# Covering a Helical Repeat Surface: A Two-Helix Minibinder, Mutation by Mutation

## The site and its chemistry

How does a small protein cover a surface that is greasy in one place and charged in the next? The target here was a tetratricopeptide repeat protein from Paenibacillus, a member of a family whose stacked helices often serve as docking surfaces for other proteins. The chosen site lay mostly on helices. It mixed alanine, leucine, isoleucine and aromatic side chains with arginines, a lysine, glutamates and histidines. A binder had to bury the nonpolar parts without stranding a charge, and to answer the charged parts with partners of opposite sign.

The binder was a 73-residue minibinder: a loop at the N-terminus, then helix 1, an aspartate-rich linker and helix 2. Structures and outcomes alike were computed, not measured: models built each interface, and the effect on binding was predicted by scoring it. Each design below was compared with the running best, and its mutations were carried forward only if it took that place. All mutations were in the binder.

Target sequence: MTGLSRYEALETAKTAIALGKIDEALTILSSPTTHEYNELVYTMYMQGYREQALLRISEMEQLPLYDRSQVSLELCFIAAEIQYDAGNYEEAASIFEAIYHTDPNHSAARFGAASSYLQRTRESLTAKLESSVVGSEVFIRIEHYLNNISHALQILNVTHWHTEWTPAQQRNHSAATTVLFH

Starting binder sequence: MRFKRKLTKEELRLIFKEVVGIYNGLKHEFEEDDDDDDDDDDDDDDDVAFFEFFLKSLLKFLELFFEYLRNRR

Here is the predicted structure of the unmutated complex.
């Protein structure tokens, strides 16, 4: 419908995401390349639409111009963090491992994988604790192991992400959009 | 960043101490349970999953520790 260049369409779609109009953004940029789609999903994530970003990541392989080699490591890392926050530790670990397999110097992904496995271990130990006789030798050992895991996770600082960032911080985009369309 | 990009030497040492503590406890349990009945029930999957995930975590921290030693040259 418009004579917009690909760049202009991408920027218009990102602005629509900032205004919360995600479905409209996805129609503005028809047949996105993997790079263009990375930009849109990253924008959704940065604007606080975490569930939408995860959904769109899961749909990337269905894109007509999908090129797996063009999926950014930043997007993969965001997906792993979202899975971790949702308690899907096996999925998170798998993504984190794929990241540092691709970039061996990606220390955050190595820590993410290690943390994901610790969390999965914690889940299994918690289940065993609940099935153990209170005060038994097994119960006391499991409590000790859970304490060790808790201390390790505290040092990794994996619970202090900026989940409190809100869409209200995005109102400055409305002013910028107004200027752009004069 | 949610996950630290770098751990200090002391932070890595403290994490390794905690994880080794778990390993030493598990090693002790294996030595005490050597004569247990071999009649297994279906709960073996939970024990295998626990041990497998713990070993994966331990291996990641060992890799980080050896990488630290390699880079201090």

In the starting model, the binder's I15 and F61 both lay against the target's L156, E29 paired with R141, and E67 paired with R110.

## Helix 2 along A114 and R110, helix 1 along I155

The first design combined E to I at position 32, K to R at position 60 and E to D at position 67. It ranked lower than the starting design, which remained the running best. E32, on helix 1, had no steady target contact. On helix 2, K60 lay against the target's A114, and E67 formed a salt bridge with R110. The variant's placement was too uncertain for its new contacts to be read. Aspartate keeps the negative charge but is shorter than glutamate, so a weaker hold on R110 may have contributed; the three mutations cannot be separated.

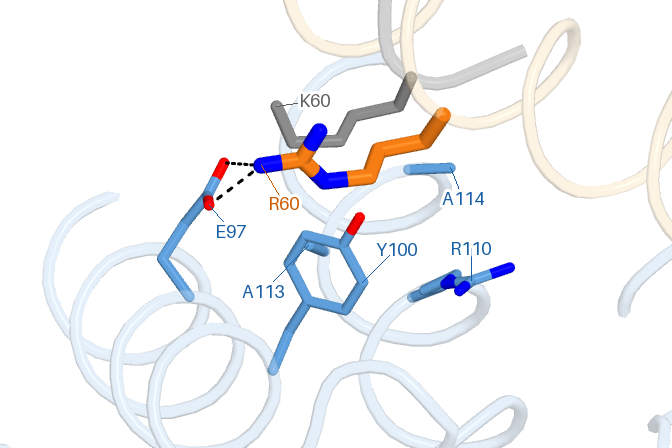
Close-up of K to R at position 60, with the old side chain in gray, the new one in orange and the target's E97, Y100, R110, A113 and A114 in blue. Throughout, dashed lines are the polar contacts of just the one model drawn; a bond that most other predictions lack is treated as absent in the text.

The next design carried I to V at positions 15 and 22, both on helix 1, and S to N at position 57 on helix 2. It was predicted to strengthen binding by a large margin and became the running best. V15 still met the target's A152, I155 and L156, and V22 still met Y145, N148 and I149. S57 had hydrogen-bonded to the backbone of A114, whereas N57 made only slight contact with Y117, R120 and T121. The whole pose shifted: the binder's L64 gained Y100, A113 and A114, while R2 lost its salt bridge with D85. The broader nonpolar contact at L64 may have helped, though no single mutation can claim the gain.

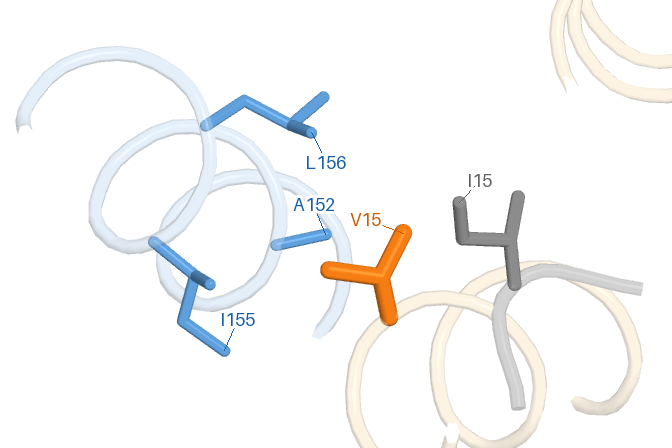
Close-up of I to V at position 15, with the target's A152, I155 and L156.

Helix 2 was then changed at two places, N to T at position 57 and K to M at position 60. This design fell far below the running best, which stayed in place. N57 had made only light contact, and K60 had rested against the target's Y117. The variant gave no reliable pose, so its replacements could not be traced. Methionine has no charge, which may have mattered at position 60, but the threonine came with it.

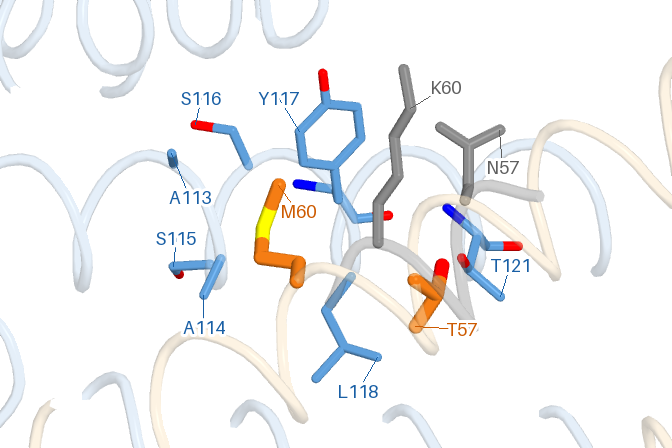
Close-up of K to M at position 60 and N to T at position 57, the variant laid onto the earlier design's pose, with the target's A113, A114, S115, S116, Y117, L118 and T121.

## The N-terminal loop and the helix faces beyond it

One design paired R to M at position 2, in the loop, with Y to S at position 68, near the end of helix 2. It was predicted to weaken binding, and the running best stood. R2 had only grazed the target's H162, and M2 held nothing steadily. Y68 had covered S107, R110 and F111; S68 kept only F111. The binder's E18 gained a hydrogen bond to the backbone of A152, and F65 gained F111, yet neither made up the difference. Serine is small and has no aromatic ring, a likely reason for the lost coverage.

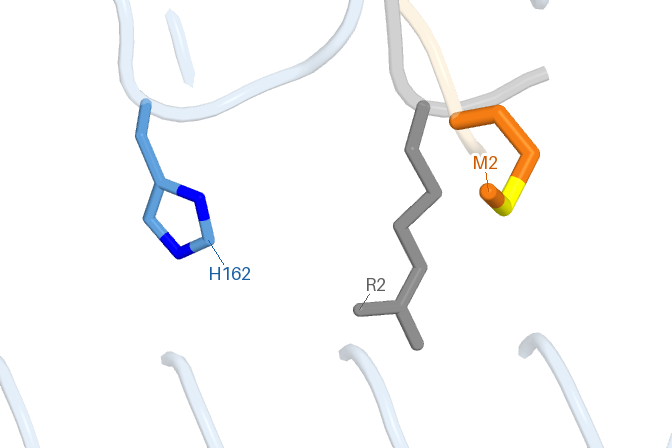
Close-up of R to M at position 2, with the target's H162.

Two loop mutations came next, M to D at position 1 and K to D at position 4. The result was a near tie, so the running best was kept. M1 had touched nothing steadily, while D1 sat near the target's E81, a like charge. K4 gave up W165, and D4 made only faint contact with S107 and F111. In a shifted pose, the binder's R2 regained its salt bridge with D85, and F3 reached F77 and Y84. These gains may have offset the unfavorable charge at position 1.

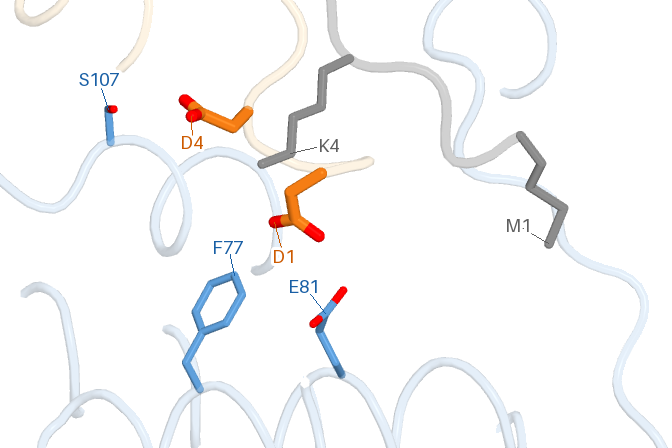
Close-up of K to D at position 4 and M to D at position 1, the old binder laid onto the new pose, with the target's F77, E81 and S107.

Both helices changed in the design with V to W at position 22 and F to Y at position 61. It underperformed the running best in silico by a wide margin and was dropped. V22 had sat against the target's Y145, N148 and I149, and F61 against A114, L118 and L156. No trustworthy pose emerged for the variant. Tryptophan is much larger than valine, so crowding at position 22 is a plausible cause, but the tyrosine may share the blame.

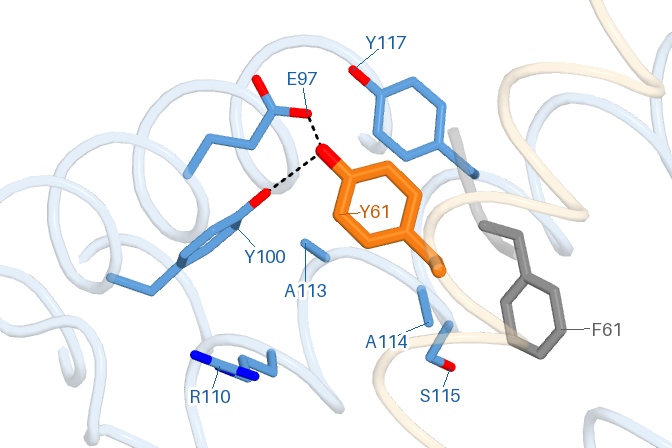
Close-up of F to Y at position 61, with the target's E97, Y100, R110, A113, A114, S115 and Y117.

K to D at position 4 returned, this time with R to G at position 5. The pair ranked far lower than the running best, which did not change. K4 lost the target's W165, R5 lost a light contact with V158 and T159, and neither replacement found a steady partner. The binder's G25 also lost its backbone hydrogen bond to Y145. Since the same K4 mutation had roughly broken even beside M1D, the loss of the long, charged R5 side chain is a suspect, though not an isolated one.

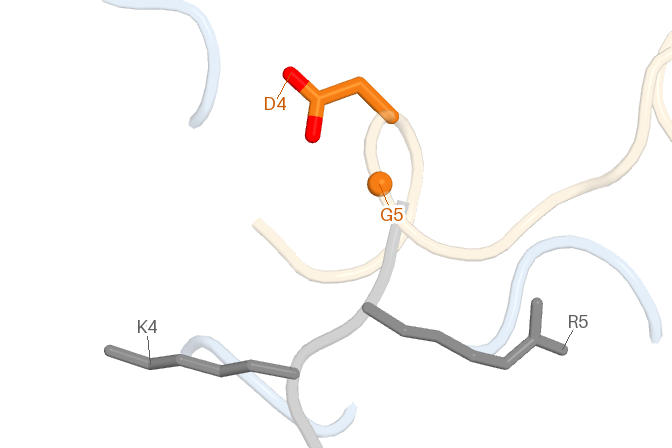
Close-up of K to D at position 4 and R to G at position 5, the old binder laid onto the new pose, with no target residue close enough to be drawn.

## Both helices around I155 and H151

The next design joined E to M at position 11 on helix 1 to L to I at position 58 and F to R at position 65 on helix 2. It was predicted to weaken binding strongly, leaving the running best untouched. E11 had leaned on the target's I155, L58 on T121 and F65 on L156. The new side chains could not be placed with confidence. Arginine brings a charge to the place where F65 had met nonpolar L156, which probably hurt, although the other two mutations may have added to the loss.

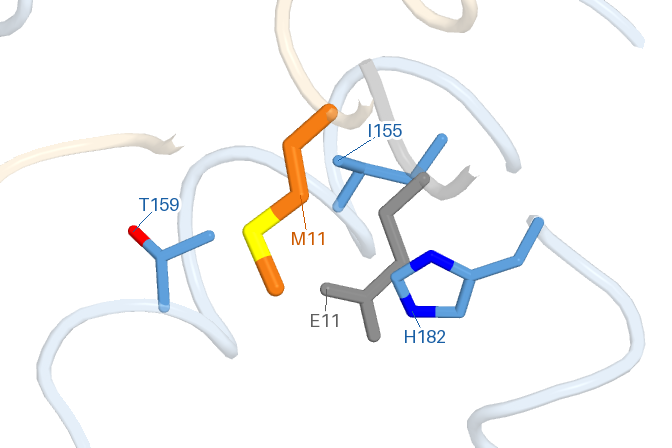
Close-up of E to M at position 11, with the target's I155, T159 and H182.

Helix 1 alone was altered by E to Q at position 11 and G to S at position 25. This design outperformed the running best in silico and replaced it. Q11 kept the contact with the target's I155, while S25 touched Y145 with its side chain in place of G25's backbone hydrogen bond. The binder's R2 gained Y84 and V158 and again paired with D85. Uncharged glutamine may suit nonpolar I155 better than glutamate did, but the two mutations were not tested apart.

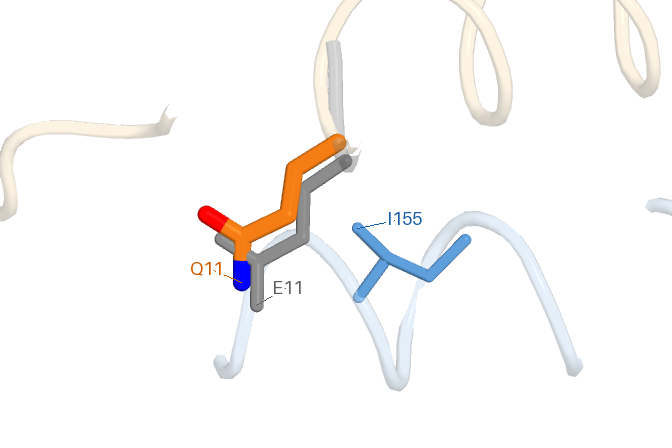
Close-up of E to Q at position 11, with the target's I155.

V to A at position 19, on helix 1, was combined with L to F at position 64, on helix 2. The design ranked far below the running best, which held. V19 had lightly touched the target's L118, I149 and A152, and A19 touched nothing steadily. F64 kept Y100, A113, A114 and Y117 and even added E97. Elsewhere, the binder's L7 and F61 both lost L156. More contact at position 64 therefore did not mean a better design; the smaller alanine at 19 may have loosened the nonpolar packing.

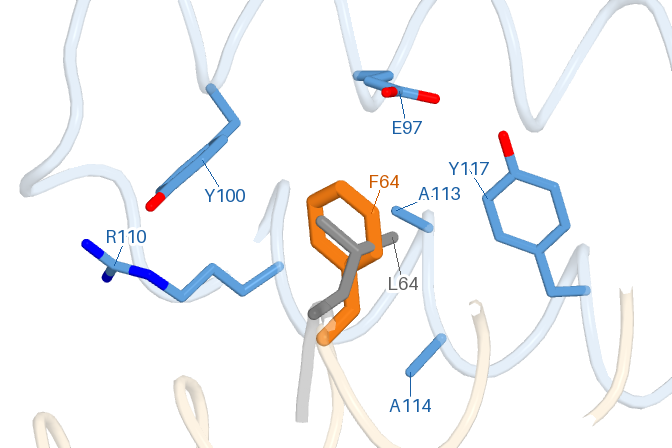
Close-up of L to F at position 64, with the target's E97, Y100, R110, A113, A114 and Y117.

The same L to F mutation at position 64 reappeared with E to S at position 18 and F to N at position 65. Again the prediction was much weaker binding, and the running best survived. E18 had hydrogen-bonded to the target's H151 and rested against N148, while F65 had covered F111 and L156. The variant's pose was not dependable. Asparagine is polar and a poor match for those nonpolar neighbors, one likely contributor among three mutations.

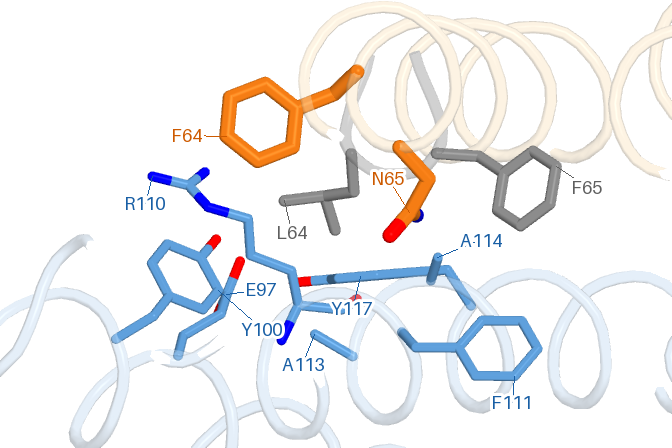
Close-up of L to F at position 64 and F to N at position 65, the variant laid onto the earlier design's pose, with the target's E97, Y100, R110, F111, A113, A114 and Y117.

Position 18 changed once more, E to K, together with R to Q at position 72 near the end of helix 2. The design underperformed in silico, and the running best stayed. K18 still touched the target's H151 but lost N148 and the hydrogen bond. R72 had only brushed S107, and Q72 did not hold it. The binder's R5 also lost a hydrogen bond to the backbone of L156. Reversing the charge at position 18 probably cost the H151 interaction, with some doubt left by the second mutation.

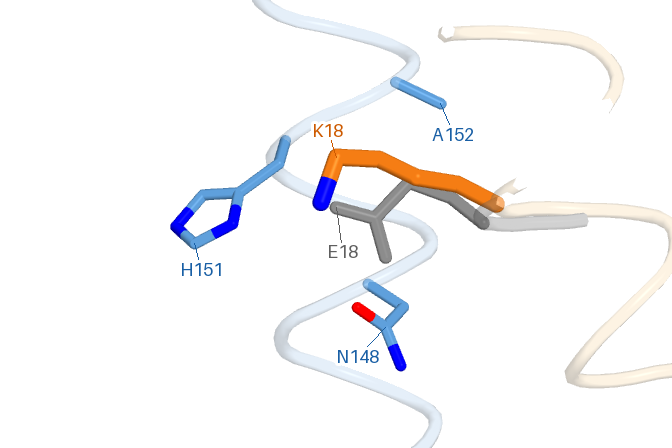
Close-up of E to K at position 18, with the target's N148, H151 and A152.

## Helix 2 along T121 and L125, and the H151 corner

Two large side chains were trimmed to alanine: L to A at position 12 on helix 1 and F to A at position 54 on helix 2. The design ranked higher than the running best and took its place. L12 had no steady target contact before or after. F54 had covered the target's T121, L125 and Y145, and A54 kept only a trace of T121. Elsewhere, K4 gained E164, L7 gained I155, and E18 gained a hydrogen bond to the backbone of A152, while R2 lost Y84, D85 and V158. The local contacts do not explain the improvement, since position 54 lost most of its own.

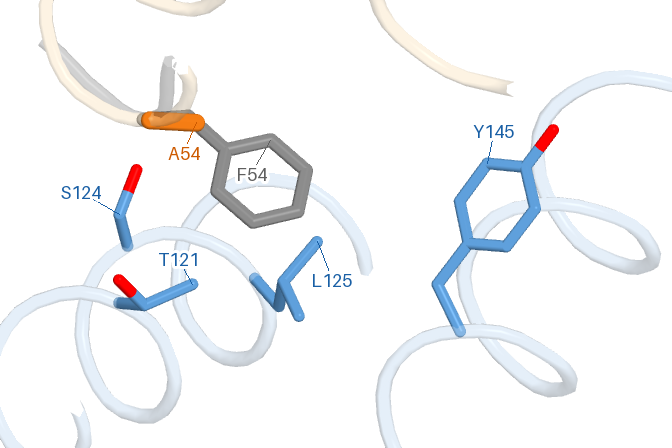
Close-up of F to A at position 54, with the target's T121, S124, L125 and Y145.

F to A at position 50 and Y to L at position 68 then tested both ends of helix 2. They were predicted to weaken binding, and the running best remained. F50 had covered the target's S124, L125, K128 and I142; A50 offered only a backbone hydrogen bond to S124. L68 kept all three of Y68's neighbors, S107, R110 and F111. In the shifted pose, the binder's K60 lost its salt bridge with E97. Alanine is too small to replace phenylalanine's coverage, a probable reason for the drop.

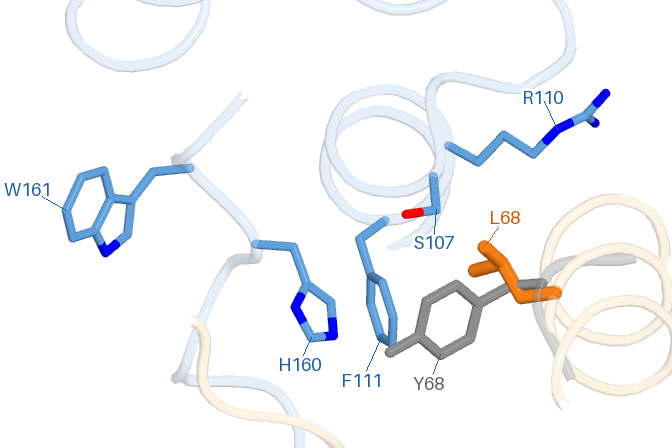
Close-up of Y to L at position 68, with the target's S107, R110, F111, H160 and W161.

The following design held F to L at position 3, F to N at position 50 and L to A at position 58. It landed far below the running best, which was retained. F3 had no steady contact, and L3 found only a slight one with the target's H160. N50 lost everything F50 had held. A58 traded T121 for Y117 and L118 as the pose shifted, and the salt bridge between the binder's K60 and E97 was lost again. Small, polar asparagine probably could not replace the phenylalanine at position 50, though the other mutations may have contributed.

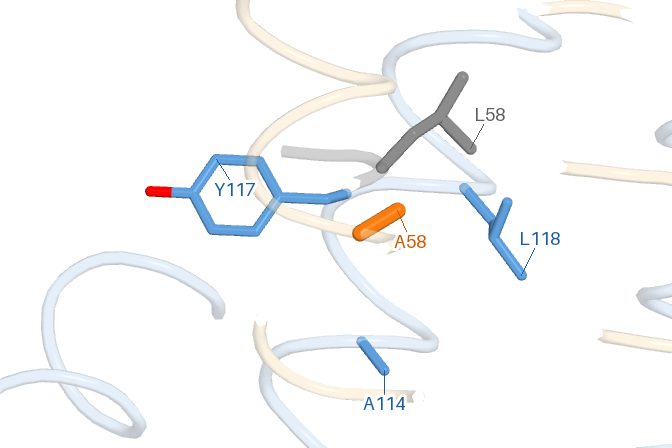
Close-up of L to A at position 58, the old binder laid onto the new pose, with the target's A114, Y117 and L118.

Three positions changed in the design with E to D at position 18, L to Y at position 58 and K to R at position 60. It was predicted to bind far more weakly than the running best, which was kept. Yet D18 preserved the hydrogen bonds to the target's H151 and the backbone of A152, Y58 added L118 and a backbone hydrogen bond to T121, and R60 preserved the salt bridge with E97. Losses lay elsewhere: L7 left I155, V19 left L118 and F50 left I142. The contacts at the mutated positions do not account for so large a drop.

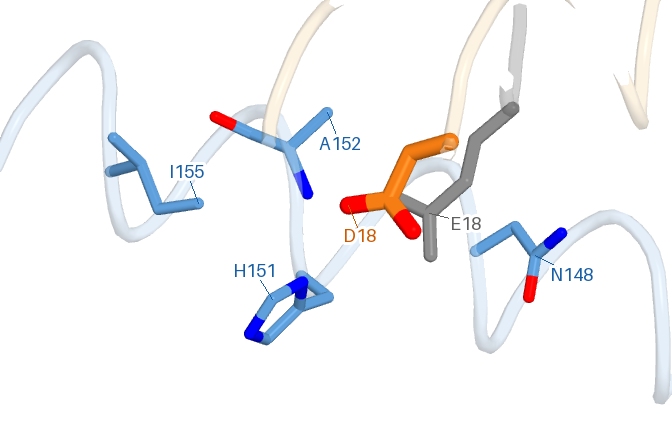
Close-up of E to D at position 18, with the target's N148, H151, A152 and I155.

## The assembled interface

The overall best was the design that introduced L12A and F54A on top of I15V, I22V, S57N, E11Q and G25S. It ranked far above the starting design, with a confidently modelled interface.

Final binder sequence: MRFKRKLTKEQARLVFKEVVGVYNSLKHEFEEDDDDDDDDDDDDDDDVAFFEFALKNLLKFLELFFEYLRNRR

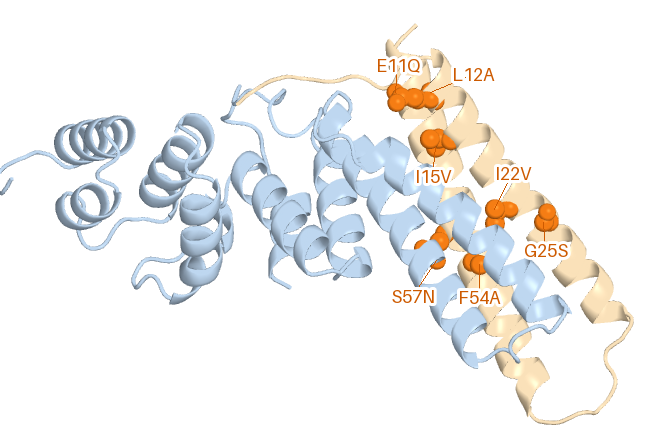
The whole final complex, with the target in pale blue, the binder in pale orange and the side chains that differ from the start as orange spheres.

## What this target wants from a binder

The predictions favor a nonpolar core shared by both helices. On helix 1, L14 and V15 covered the target's I155, and V22 covered Y145 and I149. On helix 2, F61, L64 and F65 spanned the stretch from Y100 to L118 and reached L156. Medium-sized valine was favored at 15 and 22, though it arrived there together with S57N. Polar or charged replacements at 65 appeared only in losing designs, as did phenylalanine at 64, despite its good contacts.

The outer stretches of helix 2 favored aromatic side chains: F50 beside L125 and I142, and Y68 beside R110 and F111. Both alanine and asparagine at 50 came with losses. So did serine and leucine at 68, although leucine kept the contacts. Bulk was not wanted everywhere, since alanine at 54 was part of an improvement.

Charges were favored where they had a partner: E29 with the target's R141, D47 with K128, K60 with E97 and E67 with R110. At 18, glutamate served H151 and the backbone of A152, and serine, lysine and aspartate all appeared in weaker designs. Beside I155, position 11 favored neutral glutamine over glutamate, with G25S sharing the credit.

What the predictions advise against is charge or strong polarity facing the nonpolar core, shrinking F50, and judging a mutation by its own contacts alone. Because every design changed at least two positions, these are preferences to test one at a time, not settled rules.